The target is a subtilisin inhibitor-like protein from Kineococcus: MSSSASPSGPVSASATGSSVTVTVDDGNGGRQTWELSCSADGVVAGDHPDAQNACAAIAAAKKPWAPVPKDAACTMIYGGPQTATVKGTWDGVDVDAAFNREDGCEIARWDRIAPLLQPGTPAGRGGSGGGT

The starting binder is a nanobody: QVQLQESGGGLVQAGGSLRLSCAKSGRTDSVIIMGWFRQAPGKEREFVAAILLSRGRTNYADSVKGRFTILRDKGMNTAYLQMNSLEPEDTAVYYCAAEDVDEYPGNGFTFWGQGTQVTVSS

In silico complex, binder last:
């Protein structure tokens, strides 16, 4: 499927289109911003370095954008100084989410979509090197 | 699911040392944090120590800092709690716990072992 042709009208792709801007701050003055688009049929676009895995990780995650509940019982363990923001639209829903690694809850939330926030890092990577 | 099995509990004299082990099995690649909690009779369960498996970052309750060390093996299937300079107040059932990246946004430790008794005599 190709999206190169000019559309004939203002047809929204909101239900099947997903496009986000990801900004990651490494906590040491480094900052990177990427654009990522994911179609329902698996086509990716934008300049994200790990786009295919990023799209797959977001699609597999339950409520990837939801903040940590206010009353969550979070392990007080520090996962690093990185922060990130994701803004745009995913599957027709507005996205404006912030991420960090300041406690166990935030680490889990980050790691669920790690390919998006840390290109080259598999989603859910916390245990041994073998998942299968 | 993730299953956790503690071992290494027992009776030890004050000032002594003990090492607890917790092996995880089952669906283990989604576990990101392992930890230890303890519960003394008549008290609420309290946090003891946790380790981030990917990086080895640790956190400890103030009451055990400098005396207890949480460790993981290279395969990341076993966490250990090295307990030194034990005091009678460390007497409790010690529970291994694991935090899984799946399912719930930020629900903390969702898998628990059966517990192992540690008794420190004066």
């Amino acid at each position: 499927m190709s999206s190169s042709a000019s559309p004939s009208g203002p047809v929204s792709a909101s239900a099947t289109g997903s496009s986000v801007t990801v900004t990651v701050d490494d906590g040491n003055g480094g900052r990177q911003t990427w654009e990522l688009s994911c179609s329902a049929d698996g086509v990716v676009a934008g300049d994200h370095p790990d786009a295919q895995n990023a799209c797959a990780a977001i699609a597999a995650a339950k409520k990837p954008w939801a903040p940590v509940p206010k009353d969550a019982a979070c392990t007080m363990i520090y996962g690093g100084p990185q922060t990130a923001t994701v803004k745009g639209t995913w599957d027709g829903v507005d996205v404006d989410a912030a991420f960090n690694r300041e406690d166990g809850c935030e680490i889990a939330r980050w790691d669920r979509i790690a390919p998006l926030l840390q290109p080259g890092t598999p989603a859910g990577r916390g245990g041994s090197g073998g998942g299968t | 699911q993730v299953q956790l099995q503690e071992s290494g509990g027992g009776l030890v004299q004050a000032g002594g040392s003990l090492r607890l082990s917790c092996a995880k099995s089952g669906r283990t690649d989604s576990v990101i944090i392992m930890g230890w909690f303890r519960q003394a009779p008549g008290k609420e369960r309290e946090f003891v120590a946790a380790i981030l498996l990917s990086r080895g970052r640790t956190n400890y309750a103030d009451s055990v800092k400098g005396r207890f060390t949480i460790l993981r093996d290279k395969g990341m299937n076993t966490a250990y709690l090295q307990m030194n300079s034990l005091e009678p107040e460390d007497t409790a059932v010690y529970y291994c716990a694991a935090e899984d990246v799946d399912e719930y946004p930020g629900n903390g430790f969702t898998f628990w072992g059966q517990g192992t008794q540690v008794t420190v005599s004066s």

The site combines a loop carrying target T75, M76, I77 and Y78, a helical face with I107, A108, D111 and R112, and a flexible-looking stretch around G124 and R125. Both chains are numbered sequentially, with no antibody numbering scheme.

All structures here, and the effects of all sequence changes, are computed rather than measured. Each step is compared with the baseline, the best design up to that point.

## Step 1: D29Y, E103W, P105Y

Binder D29 grazes target G124 and G127, binder P105 grazes target P69 and R112, and binder E103 has no stable partner. With aromatics at all three positions, computed binding drops sharply. The variant has no reliable placement, so the baseline stays. The rings may be too bulky, though their effects cannot be separated.

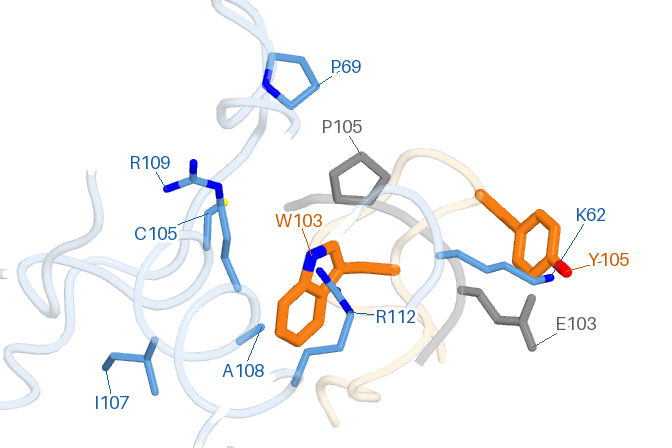
E103W and P105Y overlaid on the earlier pose near target P69 and R112, with old side chains gray, new ones orange and target residues blue. These views use one predicted model apiece and draw its polar contacts as dashes; the description keeps to bonds found in a majority of the models.

## Step 2: V31T, V101N, G106S

Binder V101 rests against target A108, D111, R112 and G124, and its backbone hydrogen-bonds to R112. Binder G106 brushes target A72 and C105, while V31 makes no lasting contact. The set is predicted to be strongly deleterious and is dropped. No dependable pose emerges. A polar amide may suit the valine's niche poorly, but the other changes could also be responsible.

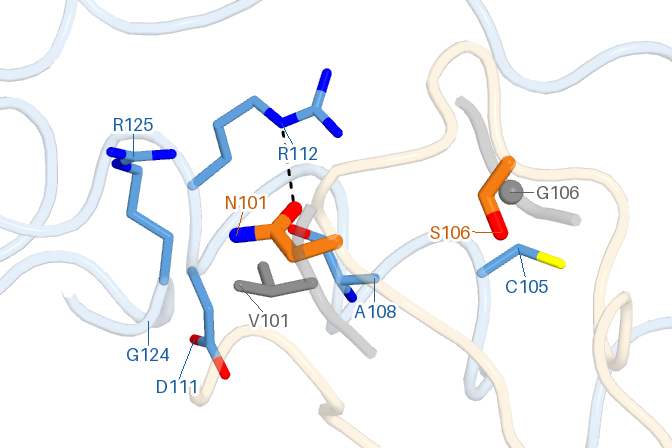
V101N and G106S near target C105, A108, D111 and R112.

## Step 3: V101A

The same binder valine, lying against the target helix and G124, is now shortened on its own. The modelled interaction gets weaker, and the starting design remains the baseline. The pose becomes uncertain, suggesting that the valine's methyl groups help seat CDR3 in this design.

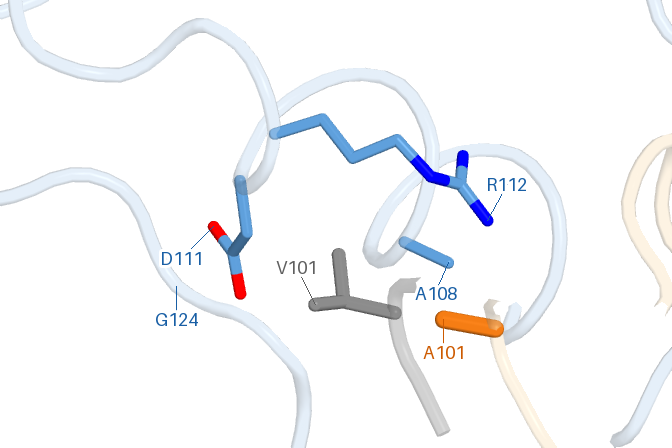
V101A beside target A108, D111, R112 and G124.

## Step 4: V31L, L52P, Y104E

Binder L52 sits against target I77 and I107, binder Y104 lightly touches target R112, and V31 has no regular partner. This variant is predicted to bind much more weakly and is discarded. It cannot be placed with confidence. Proline could remove hydrophobic contact and distort CDR2, but its share of the loss is unknown.

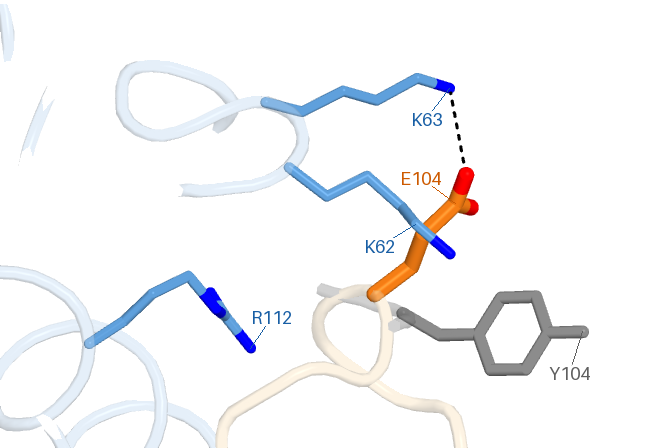
Y104E near target K62, K63 and R112.

## Step 5: S30L, E99Q, D102N

Binder S30 skims target G124, binder E99 hydrogen-bonds to target T75, and D102 has no steady contact. Computed binding goes up, and all three changes enter the baseline.

Q99 keeps the bond to T75 and adds one to the backbone of target G104. N102 brushes target R112, and L30 finds no stable partner. Unlike a carboxylate, glutamine's amide can donate a hydrogen bond to a backbone carbonyl, a plausible source of the gain, although no variant isolates it.

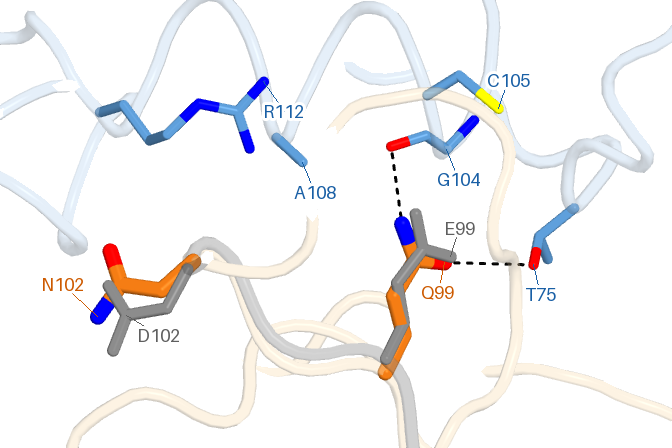
E99Q and D102N near target T75, G104 and R112.

## Step 6: V101A

In the new baseline, binder V101 still contacts target A108, D111, R112 and G124. Replacing it with alanine is predicted to be deleterious, so valine stays. A101 only grazes A108, R112 and G124, and the backbone hydrogen bond to R112 disappears. Binder L30 gains contact with target R125, apparently too little to compensate.

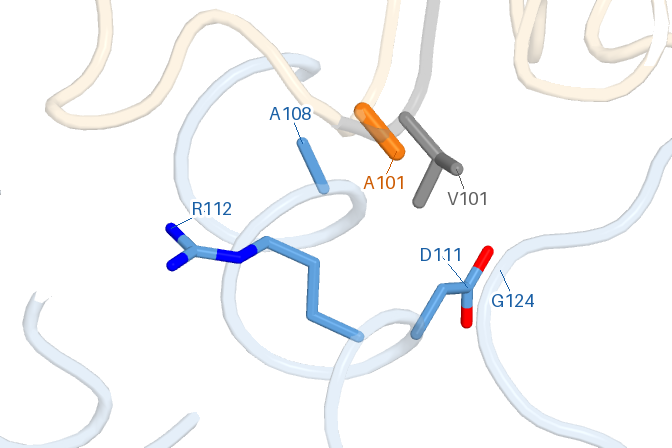
V101A with target A108, D111, R112 and G124.

## Step 7: N59V

Binder N59 lies against target M76 and hydrogen-bonds to its backbone. With valine here, the modelled interaction gets stronger, and the change is kept. V59 gives up the hydrogen bond but touches both M76 and I77, while binder I33 loses contact with target T75. Covering these hydrophobic side chains is probably worth more than the polar bond.

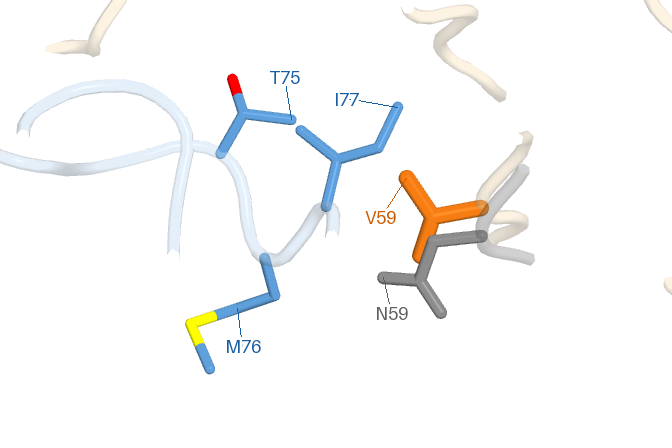
N59V beside target T75, M76 and I77.

## Step 8: V101W, E103Y, Y104M

Binder V101 occupies its place on the helix, and E103 brushes target R112. Binder Y104 by now lies against target V68, P69 and R112, and hydrogen-bonds to the arginine. Computed binding falls steeply, leaving the baseline unchanged. No reliable pose is found. Tryptophan may overfill the valine's space, and methionine lacks tyrosine's ring and hydroxyl, but neither is tested alone.

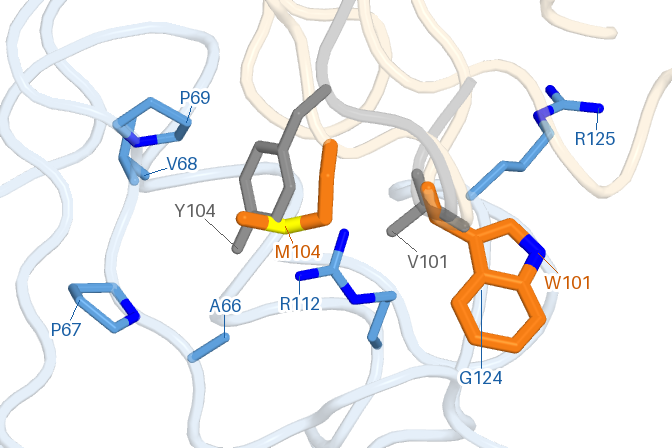
V101W and Y104M near target V68, P69, R112 and G124.

## Step 9: I51F

Binder I51 makes only glancing contact with target I77. Phenylalanine is predicted to be strongly deleterious and is not adopted. The complex loses its defined pose, which so faint a contact does not explain. This position usually faces into a nanobody's core, so the ring may disturb the support for CDR2.

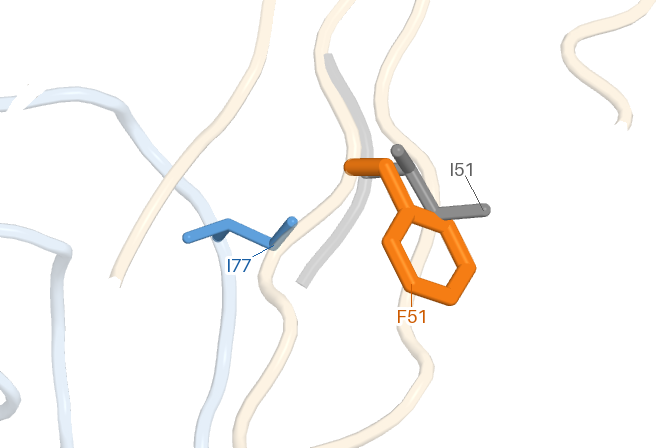
I51F overlaid on the earlier pose near target I77.

## Step 10: F109I

Binder F109 rests on target T75. The isoleucine variant is predicted to bind more weakly, so phenylalanine is retained.

The pose shifts, and I109 forms a backbone-to-backbone hydrogen bond with target A73, while binder G106 loses its own bond to that residue. Binder Y104 moves from target V68 and P69 to K63 and A66. The flat ring probably covers T75 and positions CDR3 better than a branched chain does.

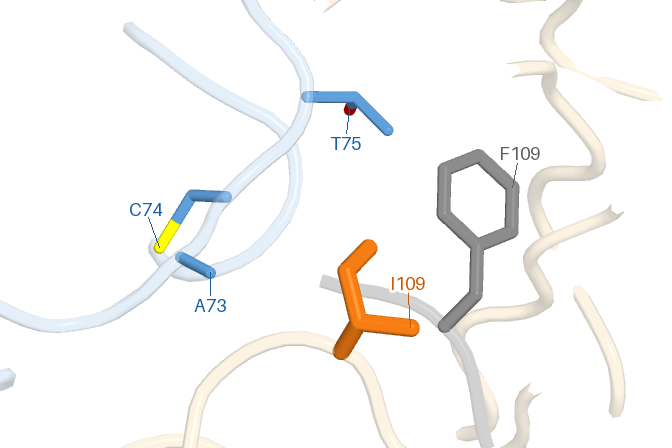
F109I beside target A73, C74 and T75.

## Step 11: R57G, V101A, N107D

Binder R57 leans on target Y78, V101 sits against the helix and G124, and binder N107 grazes target A73. Together, the changes are predicted to be beneficial, and all are carried forward.

The binder settles differently. G57 brushes target I77, D107 has no steady partner, and A101 contacts target D111 and R112 with the backbone hydrogen bond intact. Binder L30 reaches target A123, and the V31 backbone bonds to target R125, although binder K24 also comes near that like charge. Binder Y104 leaves target V68, and binder G106 and G108 lose their backbone bonds to A73.

V101A alone lowered computed binding in earlier baselines. The shifted pose may accommodate it, or the accompanying changes may outweigh its cost.

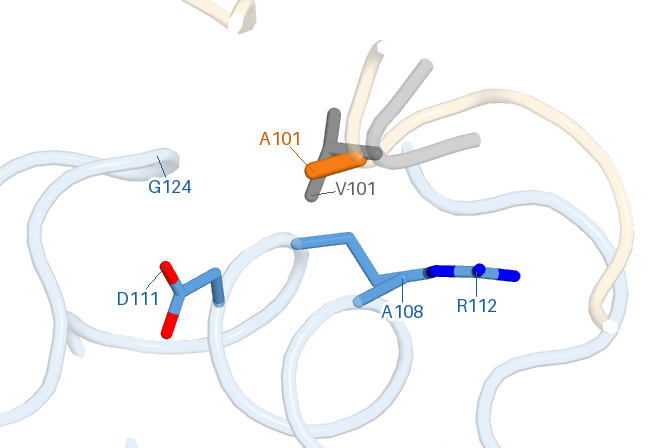
V101A near target A108, D111, R112 and G124.

## Step 12: D29F

Binder D29 lightly touches target A123, G124 and R125. The modelled interaction becomes far weaker with phenylalanine, and the baseline stands. As with the variant containing D29Y, no trustworthy pose remains. Aspartate may shape CDR1 or complement the nearby arginine in a way an aromatic ring cannot.

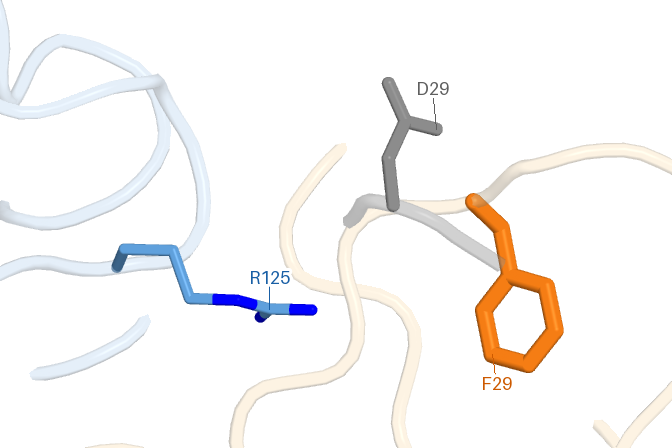
D29F overlaid on the earlier pose near target R125.

## Step 13: L52F

Binder L52 bridges target I77 and I107. Computed binding goes down markedly, so this change is rejected. The variant has no well-defined placement. Since phenylalanine is also hydrophobic, the likely problem is its size and shape between the isoleucines.

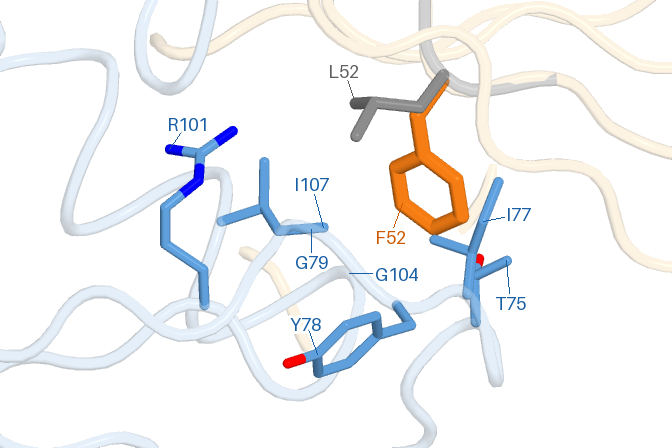
L52F overlaid on the earlier pose near target I77, Y78 and I107.

## Step 14: R55G

Binder R55 lies against target G79 and hydrogen-bonds to its backbone. The glycine variant is predicted to bind more tightly and becomes the baseline. G55 has no lasting target contact, so contacts do not explain the gain. Glycine may ease the CDR2 turn, or spare the cost of ordering a long side chain.

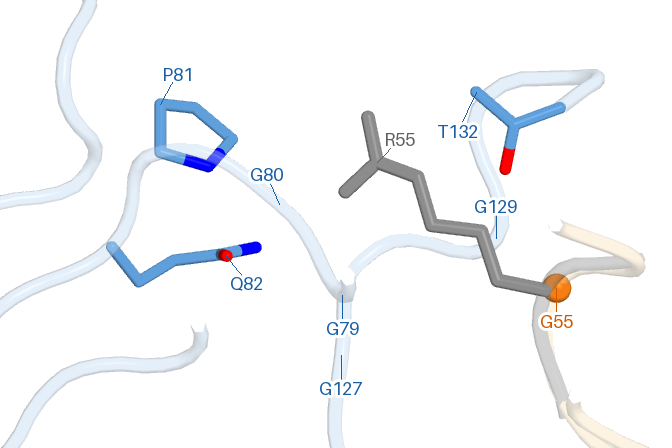
R55G near target G79, G80 and P81.

## Step 15: I51E

Binder I51 still just brushes target I77. Glutamate is predicted to be highly deleterious and is not kept. E51 grazes I77 too, but target R125 loses its bond to binder V31, its contact with S54 and its proximity to K24. As with I51F, an indirect effect seems likely, here from placing a charge at a normally buried position.

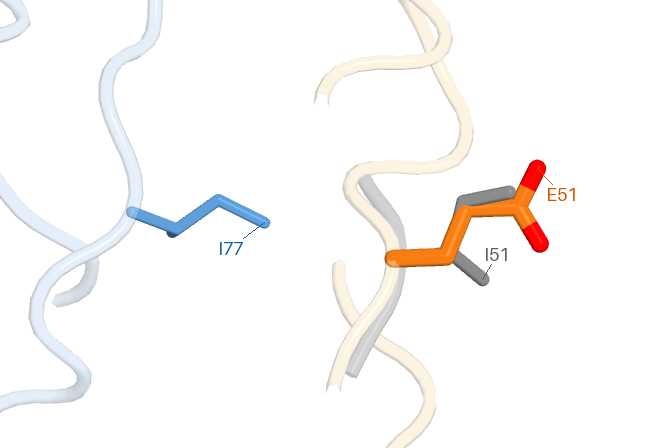
I51E near target I77.

## The resulting design

The best design comes from step 14 and carries S30L, R55G, R57G, N59V, E99Q, V101A, D102N and N107D. It has a confidently modelled interface and is predicted to bind much more tightly than the start.

Its sequence is: QVQLQESGGGLVQAGGSLRLSCAKSGRTDLVIIMGWFRQAPGKEREFVAAILLSGGGTVYADSVKGRFTILRDKGMNTAYLQMNSLEPEDTAVYYCAAQDANEYPGDGFTFWGQGTQVTVSS

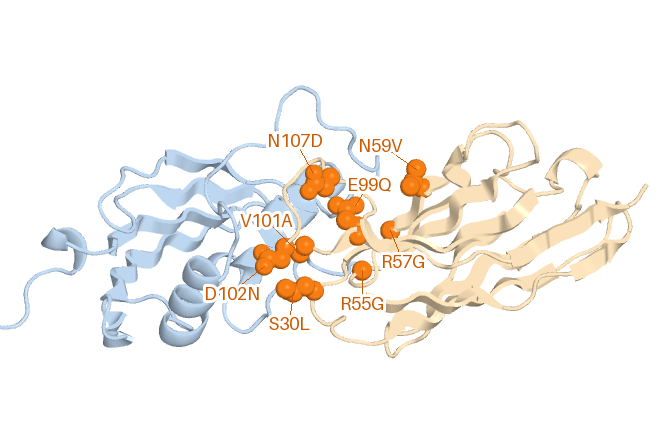
The final complex, with the target pale blue, the binder pale orange and side chains that differ from the start as orange spheres.

## What this target wants

The predictions favor moderately sized aliphatic side chains on the hydrophobic patch: binder L52 against target I77 and I107, V59 against target M76 and I77, and I32 against the helix. At target T75, they favor the ring of binder F109, alongside a hydrogen-bonding partner such as Q99.

Target R112 is held by the backbone of binder residues 101 and 103, with binder P105 alongside and Y104 against target K63 and P69. Position 101 appears to need a compact nonpolar residue: valine in the earlier pose, with alanine accommodated in the shifted one. Target R125 meets the binder's V31 backbone, S54 and framework M76. Neither CDR2 arginine is needed for the best computed binding, and glycine is favored at binder position 55.

The predictions argue against phenylalanine at binder positions 29, 51 and 52, glutamate at 51 and isoleucine at 109. Sets of changes that add bulky aromatics to CDR3 also fare poorly, though no individual position can be blamed.